The target is a CBM-cenC domain-containing protein from Paenibacillus. Its binding site spans several strands, largely polar on their exposed face, and neighboring loops that mix hydrophobic and polar side chains.

Target sequence: MKPKKAGKSTTTVRRGMNRSPIQSHTLKKKKILPTQAVVRNGGFEDQDLTPWIANVSNVTGQIFITRTNPHSGNQAVRISANPGHSVSLRQTISDLSRGRRYRVTFWVRNLIRPFGGRLQISLGEQTYTIQLNSLPSSQYERVSRTFSISGNSGTVSRDLVFRVTAQDAFATILLDDVSISRLR

The binder is a helical minibinder of 72 residues.

Starting sequence: SEQEEKEDLFLELAILLNIFRAKKKKGLIPNSKGIEKQIKAIYKVQRLVKKKGVTPKRLRKSIKIAKKILAQ

Backbone model:
């Protein structure tokens, strides 16, 4: 009988270092752990926009996946608002912890510089505004914004919204690689 | 591809229409029923880009008309 001994030098060390049961047990515990907030299809690499919901009509603008000039991968989303209109792209983000801060990061470029318009980014009731004329046209700019989830405990769902508003001129952007992370 | 060409032409047309609106706001475009009618027709093409019947040829025609208006 060979001890799973040190000499075991042989297999004794190996037996004590067998991580299979621990890995299997750890995987079961990870399946039980609360899920973390995530942006689904944030790279727009899927065949369609799902689960993003586009609020757009023939009168207000256009929102579609394009293979032209993505930031990464093969695809991005193009968002255009007609003069005097707004369009939006939204997704419900689940598993946001109350009392925590989250960073939304995205890559964006203004295809119609130097013309105006604005991009608004919301998570729930908090909104940031970017003037489109401040964004580059020939390359993507990385943008990050921090959002606070109010309350003390538990989780909630909130809409992540990208809204493009044109004034008296068309407004058109490319958006790619949307993500969310928890700061604390 | 035809879809990529339409995307590019649509963007070019939007840029030209933005230039037109900026010049009109500054009083640099003559007030003319002919020009207004042409611009309305171009906006209709812009709205129809989702329809499969909008072709690159029709977009190029609208671009040519917009450029002609701006050159006056």
């Amino acid at each position: 009988m060979k001890p799973k001994k040190a000499g075991k030098s042989t297999t004794t060390v190996r037996r004590g270092m067998n991580r299979s049961p621990i890995q299997s047990h750890t995987l079961k515990k990870k399946k039980i752990l609360p899920t973390q907030a995530v942006v689904r299809n944030g790279g727009f690499e899927d065949q369609d926009l799902t689960p993003w919901i586009a609020n757009v009509s023939n009168v207000t603008g256009q929102i579609f996946i394009t293979r032209t000039n993505p930031h990464s991968g093969n695809q991005a989303v193009r968002i255009s608002a007609n003069p005097g209109h707004s369009v939006s792209l939204r997704q419900t983000i689940s598993d946001l912890s109350r009392g925590r801060r989250y960073r939304v990061t995205f890559w964006v470029r203004n295809l119609i510089r130097p013309f105006g318009g604005r991009l608004q980014i919301s998570l729930g009731e908090q909104t940031y505004t970017i003037q489109l004329n401040s964004l580059p046209s020939s390359q993507y700019e990385r943008v990050s914004r921090t959002f606070s989830i109010s309350g003390n405990s538990g989780t909630v769902s909130r809409d992540l919204v990208f809204r493009v508003t044109a004034q008296d001129a068309f407004a058109t952007i490319l958006l790619d690689d949307v993500s969310i992370s928890r700061l604390r | 591809s035809e879809q990529e060409e339409k995307e590019d032409l649509f963007l070019e047309l939007a840029i030209l229409l933005n230039i037109f609106r900026a010049k009109k706001k500054k009083g640099l475009i003559p007030n003319s029923k002919g020009i207004e009618k042409q611009i309305k027709a171009i906006y209709k093409v812009q709205r129809l880009v989702k329809k499969k019947g909008v072709t690159p040829k029709r977009l190029r025609k609208s671009i040519k008309i917009a450029k002609k208006i701006l050159a006056q």

All structures and binding outcomes here are computed rather than measured, so experiments might show something different.

In the starting design, binder helix 1 lies across the site, from Glu7, which hydrogen-bonds to target Thr66 and Thr68, to Lys25, which forms a salt bridge with target Asp168. Side chains from helices 1 and 2 gather around target Phe170. Each variant is made from, and compared with, the best design so far, called the reference.

## Variant 1: A14Q

The predicted effect of A14Q is highly favorable for binding. In the starting design, Ala14 on binder helix 1 rests its methyl group against target Phe170. Glutamine keeps that contact and reaches farther, forming hydrogen bonds with Ser80 and Thr172 on the target's strands. An amide can both donate and accept hydrogen bonds, so the gain probably comes from pairing with polar groups that alanine leaves unused. This variant becomes the reference.

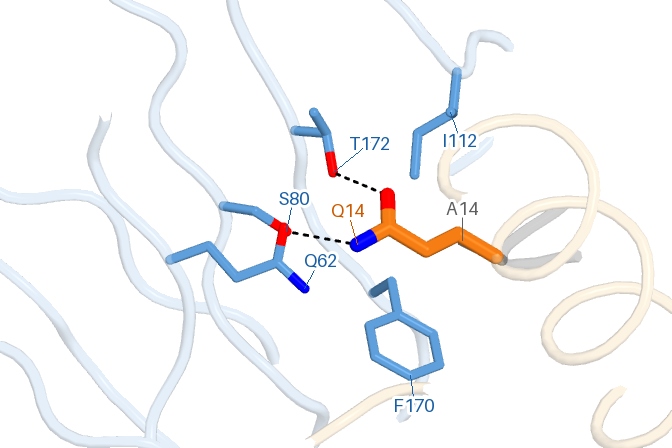
A14Q, with the old side chain in gray, the new one in orange, and target Gln62, Ser80, Ile112, Phe170 and Thr172 in blue. In every panel, a dashed line is a polar contact in that particular model; the discussion ignores those that don't recur across predictions.

## Variant 2: F10H

F10H yields a binder that is predicted to grip the target far more firmly than the reference does. Binder Phe10, a helical turn from Gln14, only grazes target Gln62 and Arg78 in the reference. Histidine is also a flat ring, but it carries nitrogen atoms, and it forms a hydrogen bond with Arg78. A polar ring seems to suit this polar patch better, although a new contact between binder Leu48 and target Asn58 may contribute. F10H is carried forward with A14Q.

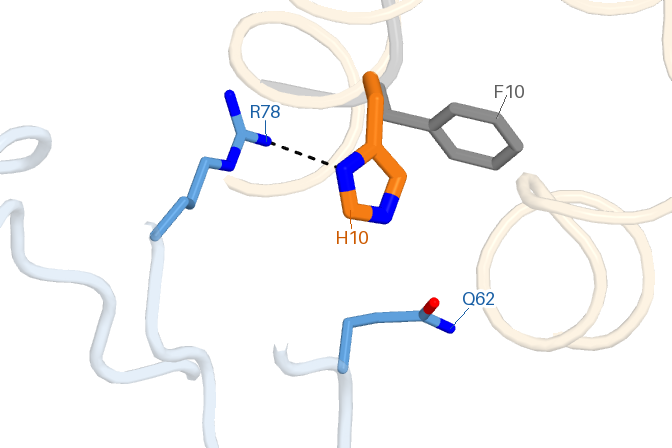
F10H beside target Gln62 and Arg78.

## Variant 3: E4L

With E4L, the binder is predicted to hold the target much less firmly. Glu4, near the start of binder helix 1, only brushes target loop residues Arg67 and Thr68. With leucine there, the binder cannot be placed reliably on the target. The mutation puts a greasy side chain at the edge of the interface, but such faint original contacts do not explain so large a loss. The reference keeps Glu4.

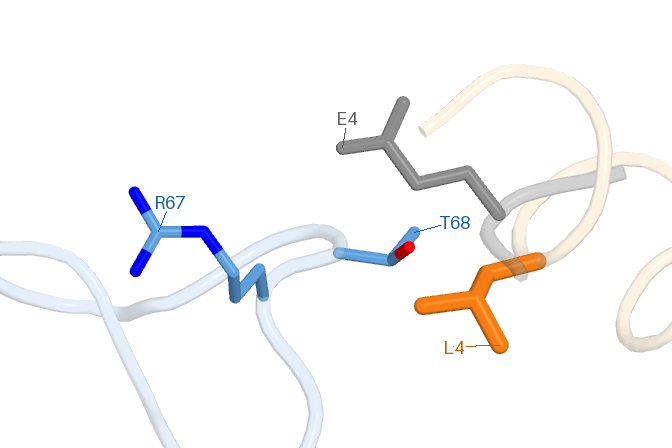
E4L near target Arg67 and Thr68.

## Variant 4: N18M

As for N18M, this binder is expected to bind far more loosely than the reference. Asn18 on binder helix 1 nestles against target Phe115, Ala169 and Phe170, and hydrogen-bonds to the backbone of Phe170. The methionine variant has no dependable bound structure. Methionine might seem suited to these hydrophobic neighbors, but it is longer and lacks the amide, so it probably gives up a bond that positions the helix. The mutation is dropped.

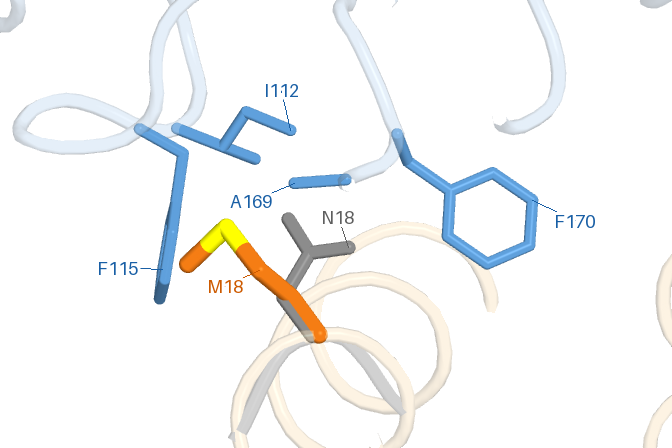
N18M laid onto the reference pose, with target Ile112, Phe115, Ala169 and Phe170.

## Variant 5: N18V

Following N18V, predicted binding is much weaker. Again no trustworthy bound arrangement emerges to replace the contacts of binder Asn18 with the loop around target Phe170. Valine is compact, so excess length cannot account for both results. It is also a poorer helix former than methionine, but what the two share is a side chain unable to reproduce the hydrogen bond to the target's backbone, which is the simplest explanation. Asn18 stays.

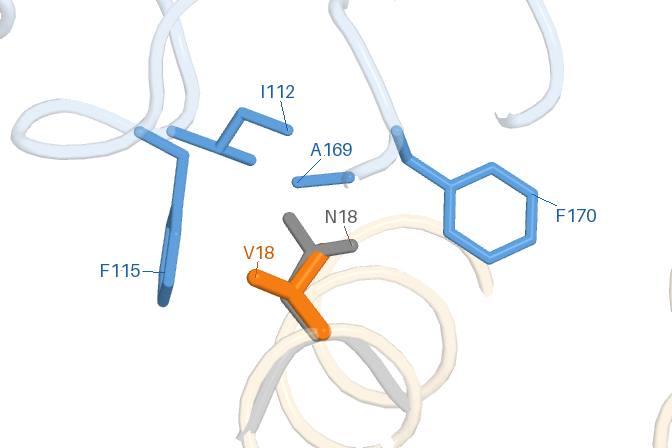
N18V laid onto the reference pose, with target Ile112, Phe115, Ala169 and Phe170.

## Variant 6: R21A

With R21A in place, the binder appears to roughly match the reference in predicted binding. Arg21, farther along binder helix 1, lies against target Pro83 and hydrogen-bonds to the backbone of target Asp168, whereas alanine scarcely reaches Asp168. Elsewhere, binder Arg47 gains contact with target Val59, while binder Leu11 and Lys50 lose theirs with target Ile112 and Phe64, respectively.

A hydrogen bond is not always worth much: the cost of fixing a long, flexible arginine in place may cancel its benefit. The reference is unchanged.

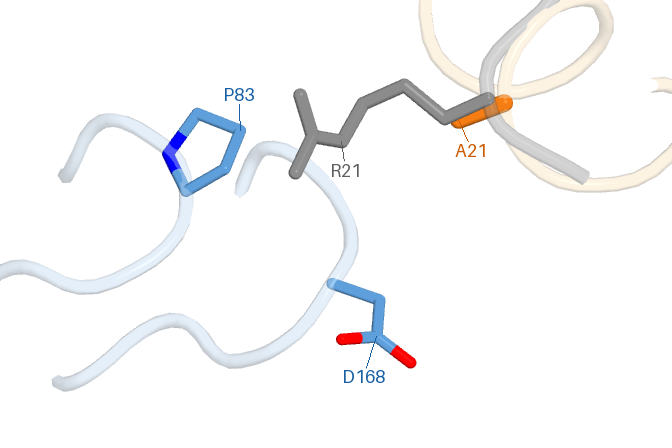
R21A beside target Pro83 and Asp168.

## Variant 7: K50F

The computed effect of K50F is favorable for binding. Lys50, in a binder loop after helix 2, leans on target Phe64. Phenylalanine contacts both Phe64 and target Gln62, and its rigid ring plausibly covers this strand surface better than a flexible, charged chain.

The benefit may be partly indirect. Binder His10 and Leu11 now pack against target Gln62 and Thr172, respectively, and binder Gln46 gains a hydrogen bond to target Asn82. K50F joins A14Q and F10H in the reference.

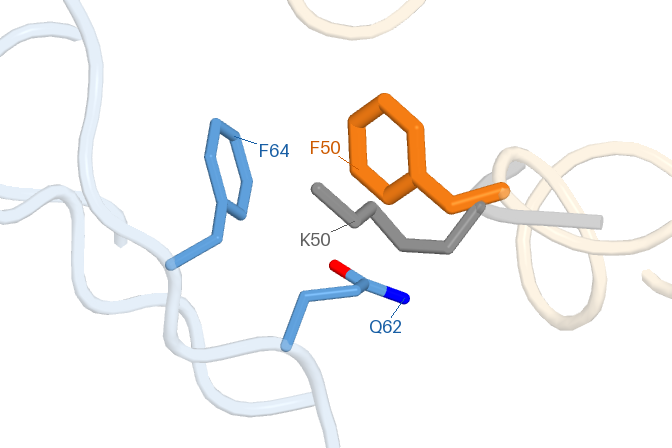
K50F beside target Gln62 and Phe64.

## Variant 8: E4D

E4D yields a binder expected to grip the target about as firmly as the reference. Aspartate keeps the negative charge of binder Glu4 on a shorter chain, and of the light contacts with target Arg67 and Thr68, only the latter remains. Binder Leu11 and Gln14 also lose their packing against target Ile112, at no evident cost. Shortening a side chain that hardly engages the target seems to matter little, and E4D is not kept.

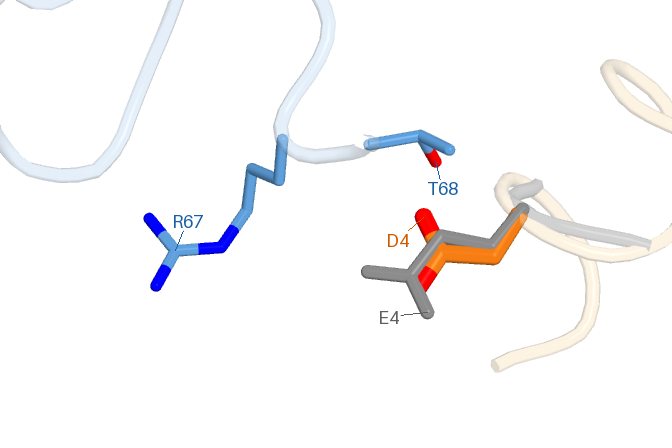
E4D near target Arg67 and Thr68.

## Variant 9: Q46D

With Q46D, the modelled binder holds the target less firmly. Gln46 on binder helix 2 touches target Phe170 and hydrogen-bonds to target Asn82. Aspartate keeps the contact with the ring but loses the bond, probably because it is too short, and it places a negative charge beside a nonpolar surface. Binder Leu11, Gln14 and Leu48 also lose packing against target Thr172, Ile112 and Asn58, respectively, so the cost may be spread across the interface. Gln46 is retained.

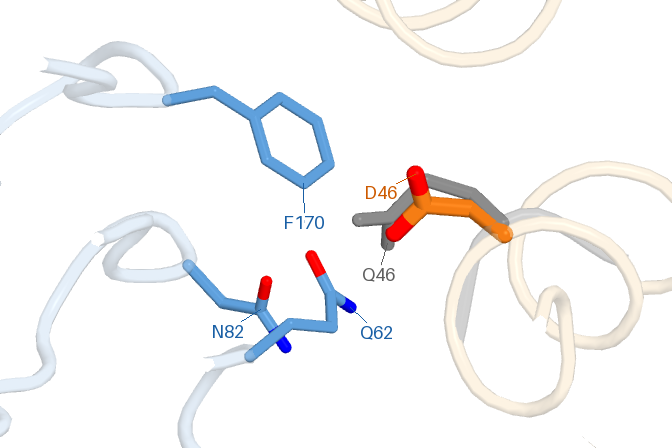
Q46D among target Gln62, Asn82 and Phe170.

## Variant 10: L17Q

In the case of L17Q, the binder is predicted to bind much like the reference. Leu17 on binder helix 1 sits against target Phe170, and glutamine does too, presumably using its methylene groups. A polar side chain can thus still offer a packing surface. Binder Arg47 picks up target Val59, while binder Leu11 and Gln14 lose contact with target Ile112. With no clear gain, the reference keeps Leu17.

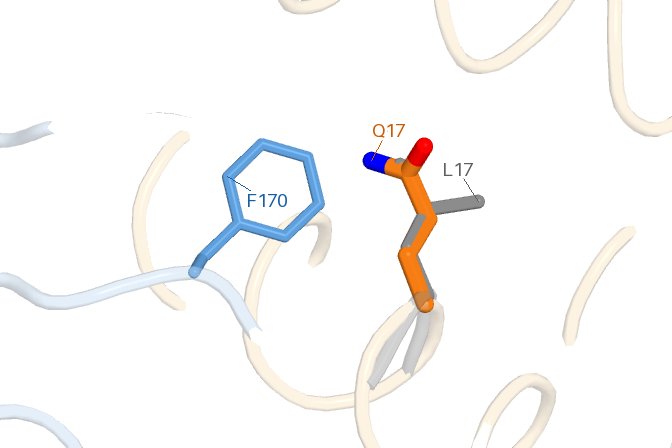
L17Q beside target Phe170.

## Variant 11: L11D

Following L11D, the binder is computed to bind more weakly. Leu11 on binder helix 1 fits against target Leu111, Ile112 and Thr172, a largely hydrophobic patch. Aspartate keeps only Ile112 of these and forms a salt bridge with target Arg78. Meanwhile, the backbone of binder Glu7 loses its hydrogen bond to Arg78, binder His10 leaves target Gln62, and binder Gln14 loses its bond to target Ser80. The new charge pair apparently cannot repay the lost packing and the disturbance to its neighbors, and the mutation is set aside.

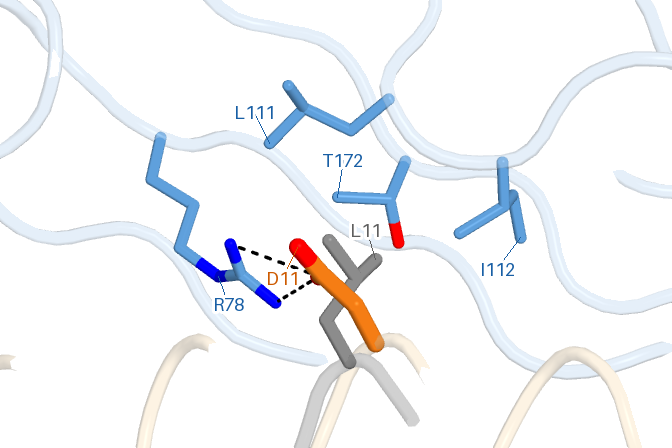
L11D among target Arg78, Leu111, Ile112 and Thr172.

## Variant 12: L48T

With L48T in place, predicted binding looks about level with the reference. Leu48 on binder helix 2 rests on Asn58 in a target loop, which the smaller threonine only skims. Binder Gln14 gains a hydrogen bond to target Gln62 and loses contact with target Ile112. Either leucine gains little from lying against a polar residue, or these shifts offset each other. Leu48 remains.

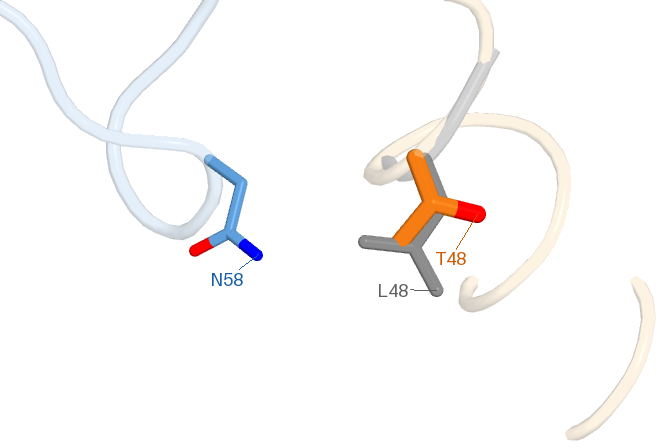
L48T near target Asn58.

## Variant 13: L11I

The predicted effect of L11I is roughly neutral for binding. Like binder Leu11, isoleucine contacts target Leu111 and Thr172, though it trades target Ile112 for Arg78, and binder His10 loses its packing against target Gln62. Read alongside L11D, this suggests that hydrophobic character matters more here than the exact branching of the side chain. The reference keeps leucine.

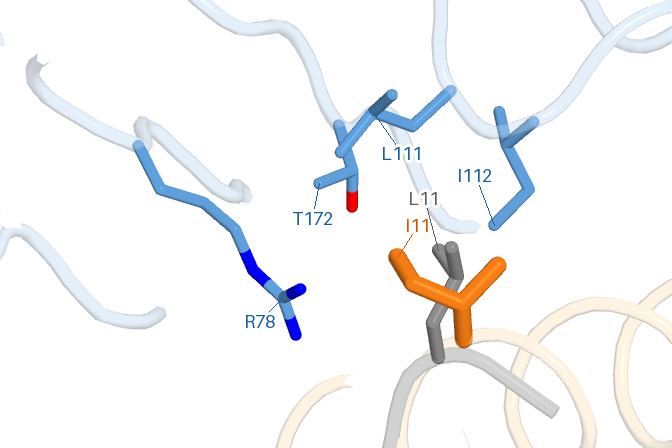
L11I among target Arg78, Leu111, Ile112 and Thr172.

## Variant 14: F50W

F50W yields a binder whose modelled grip is about as firm as that of the reference. In the binder loop, Phe50 covers target Gln62 and Phe64, while tryptophan packs against Phe64 alone. An aromatic ring against Phe64 may be the useful feature they share, with the larger ring adding no net benefit. Phe50 stays.

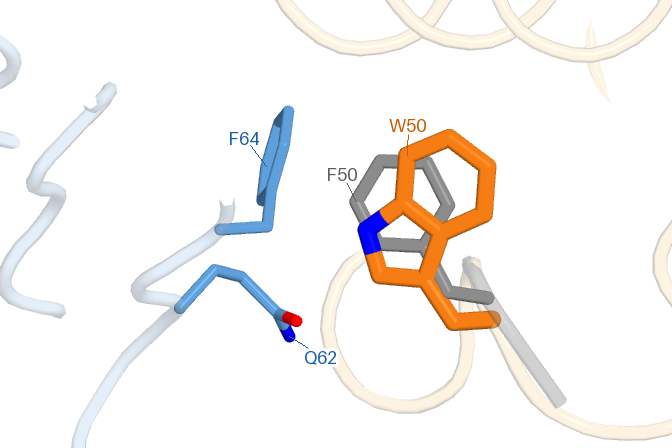
F50W beside target Gln62 and Phe64.

## Variant 15: E4A

With E4A, the binder is expected to hold the target about as firmly as before. Where binder Glu4 brushes target Arg67 and Thr68, alanine keeps only a faint contact with Thr68. Binder Val49 gains contact with target Gln62, and binder Gln14 loses target Ile112. Since alanine and aspartate are both tolerated, neither the charge nor the length of glutamate seems necessary. The E4L result therefore points to something about leucine that the contacts do not reveal. E4A is not adopted.

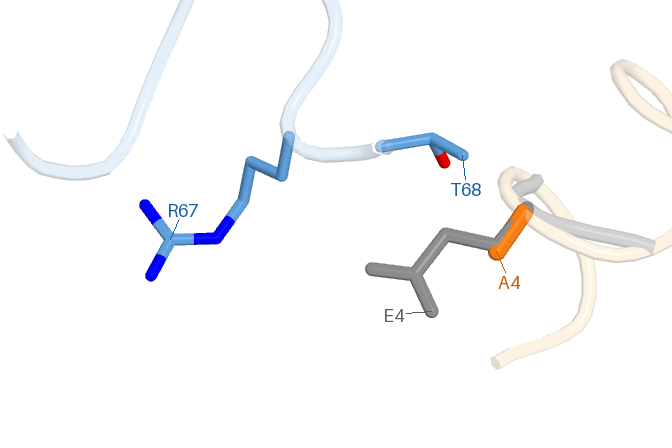
E4A near target Arg67 and Thr68.

## The final design and what the target wants

The best design overall carries A14Q, F10H and K50F. It is predicted to bind far better than the starting design, and its interface is modelled with confidence.

Final sequence: SEQEEKEDLHLELQILLNIFRAKKKKGLIPNSKGIEKQIKAIYKVQRLVFKKGVTPKRLRKSIKIAKKILAQ

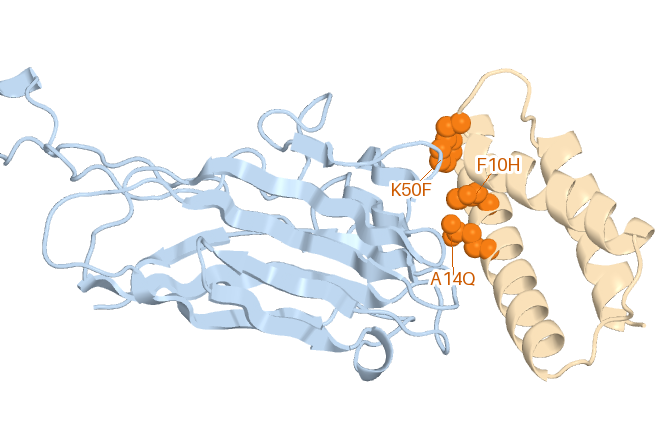
The whole final complex, with the target in pale blue, the binder in pale orange, and the side chains changed by A14Q, F10H and K50F as orange spheres.

The predictions favor a binder whose helix 1 presents well-placed hydrogen-bonding groups: histidine at position 10 for target Arg78, glutamine at 14 for target Ser80 and Thr172, and asparagine at 18 for the backbone of target Phe170. They also favor leucine or isoleucine at binder position 11, against the patch around target Leu111. Beyond that helix, they favor glutamine at binder position 46, reaching target Asn82, and an aromatic ring at 50, against target Phe64. Binder Glu7, Ile15, Lys25 and Tyr43 also contact the target, but their importance is untested.

There is more freedom at binder positions 17, 21 and 48, which tolerate glutamine, alanine and threonine, respectively, and at 4, which tolerates aspartate or alanine. The predictions argue against replacing binder Asn18 with a hydrophobic side chain, placing aspartate at 11 or 46, and putting leucine at 4.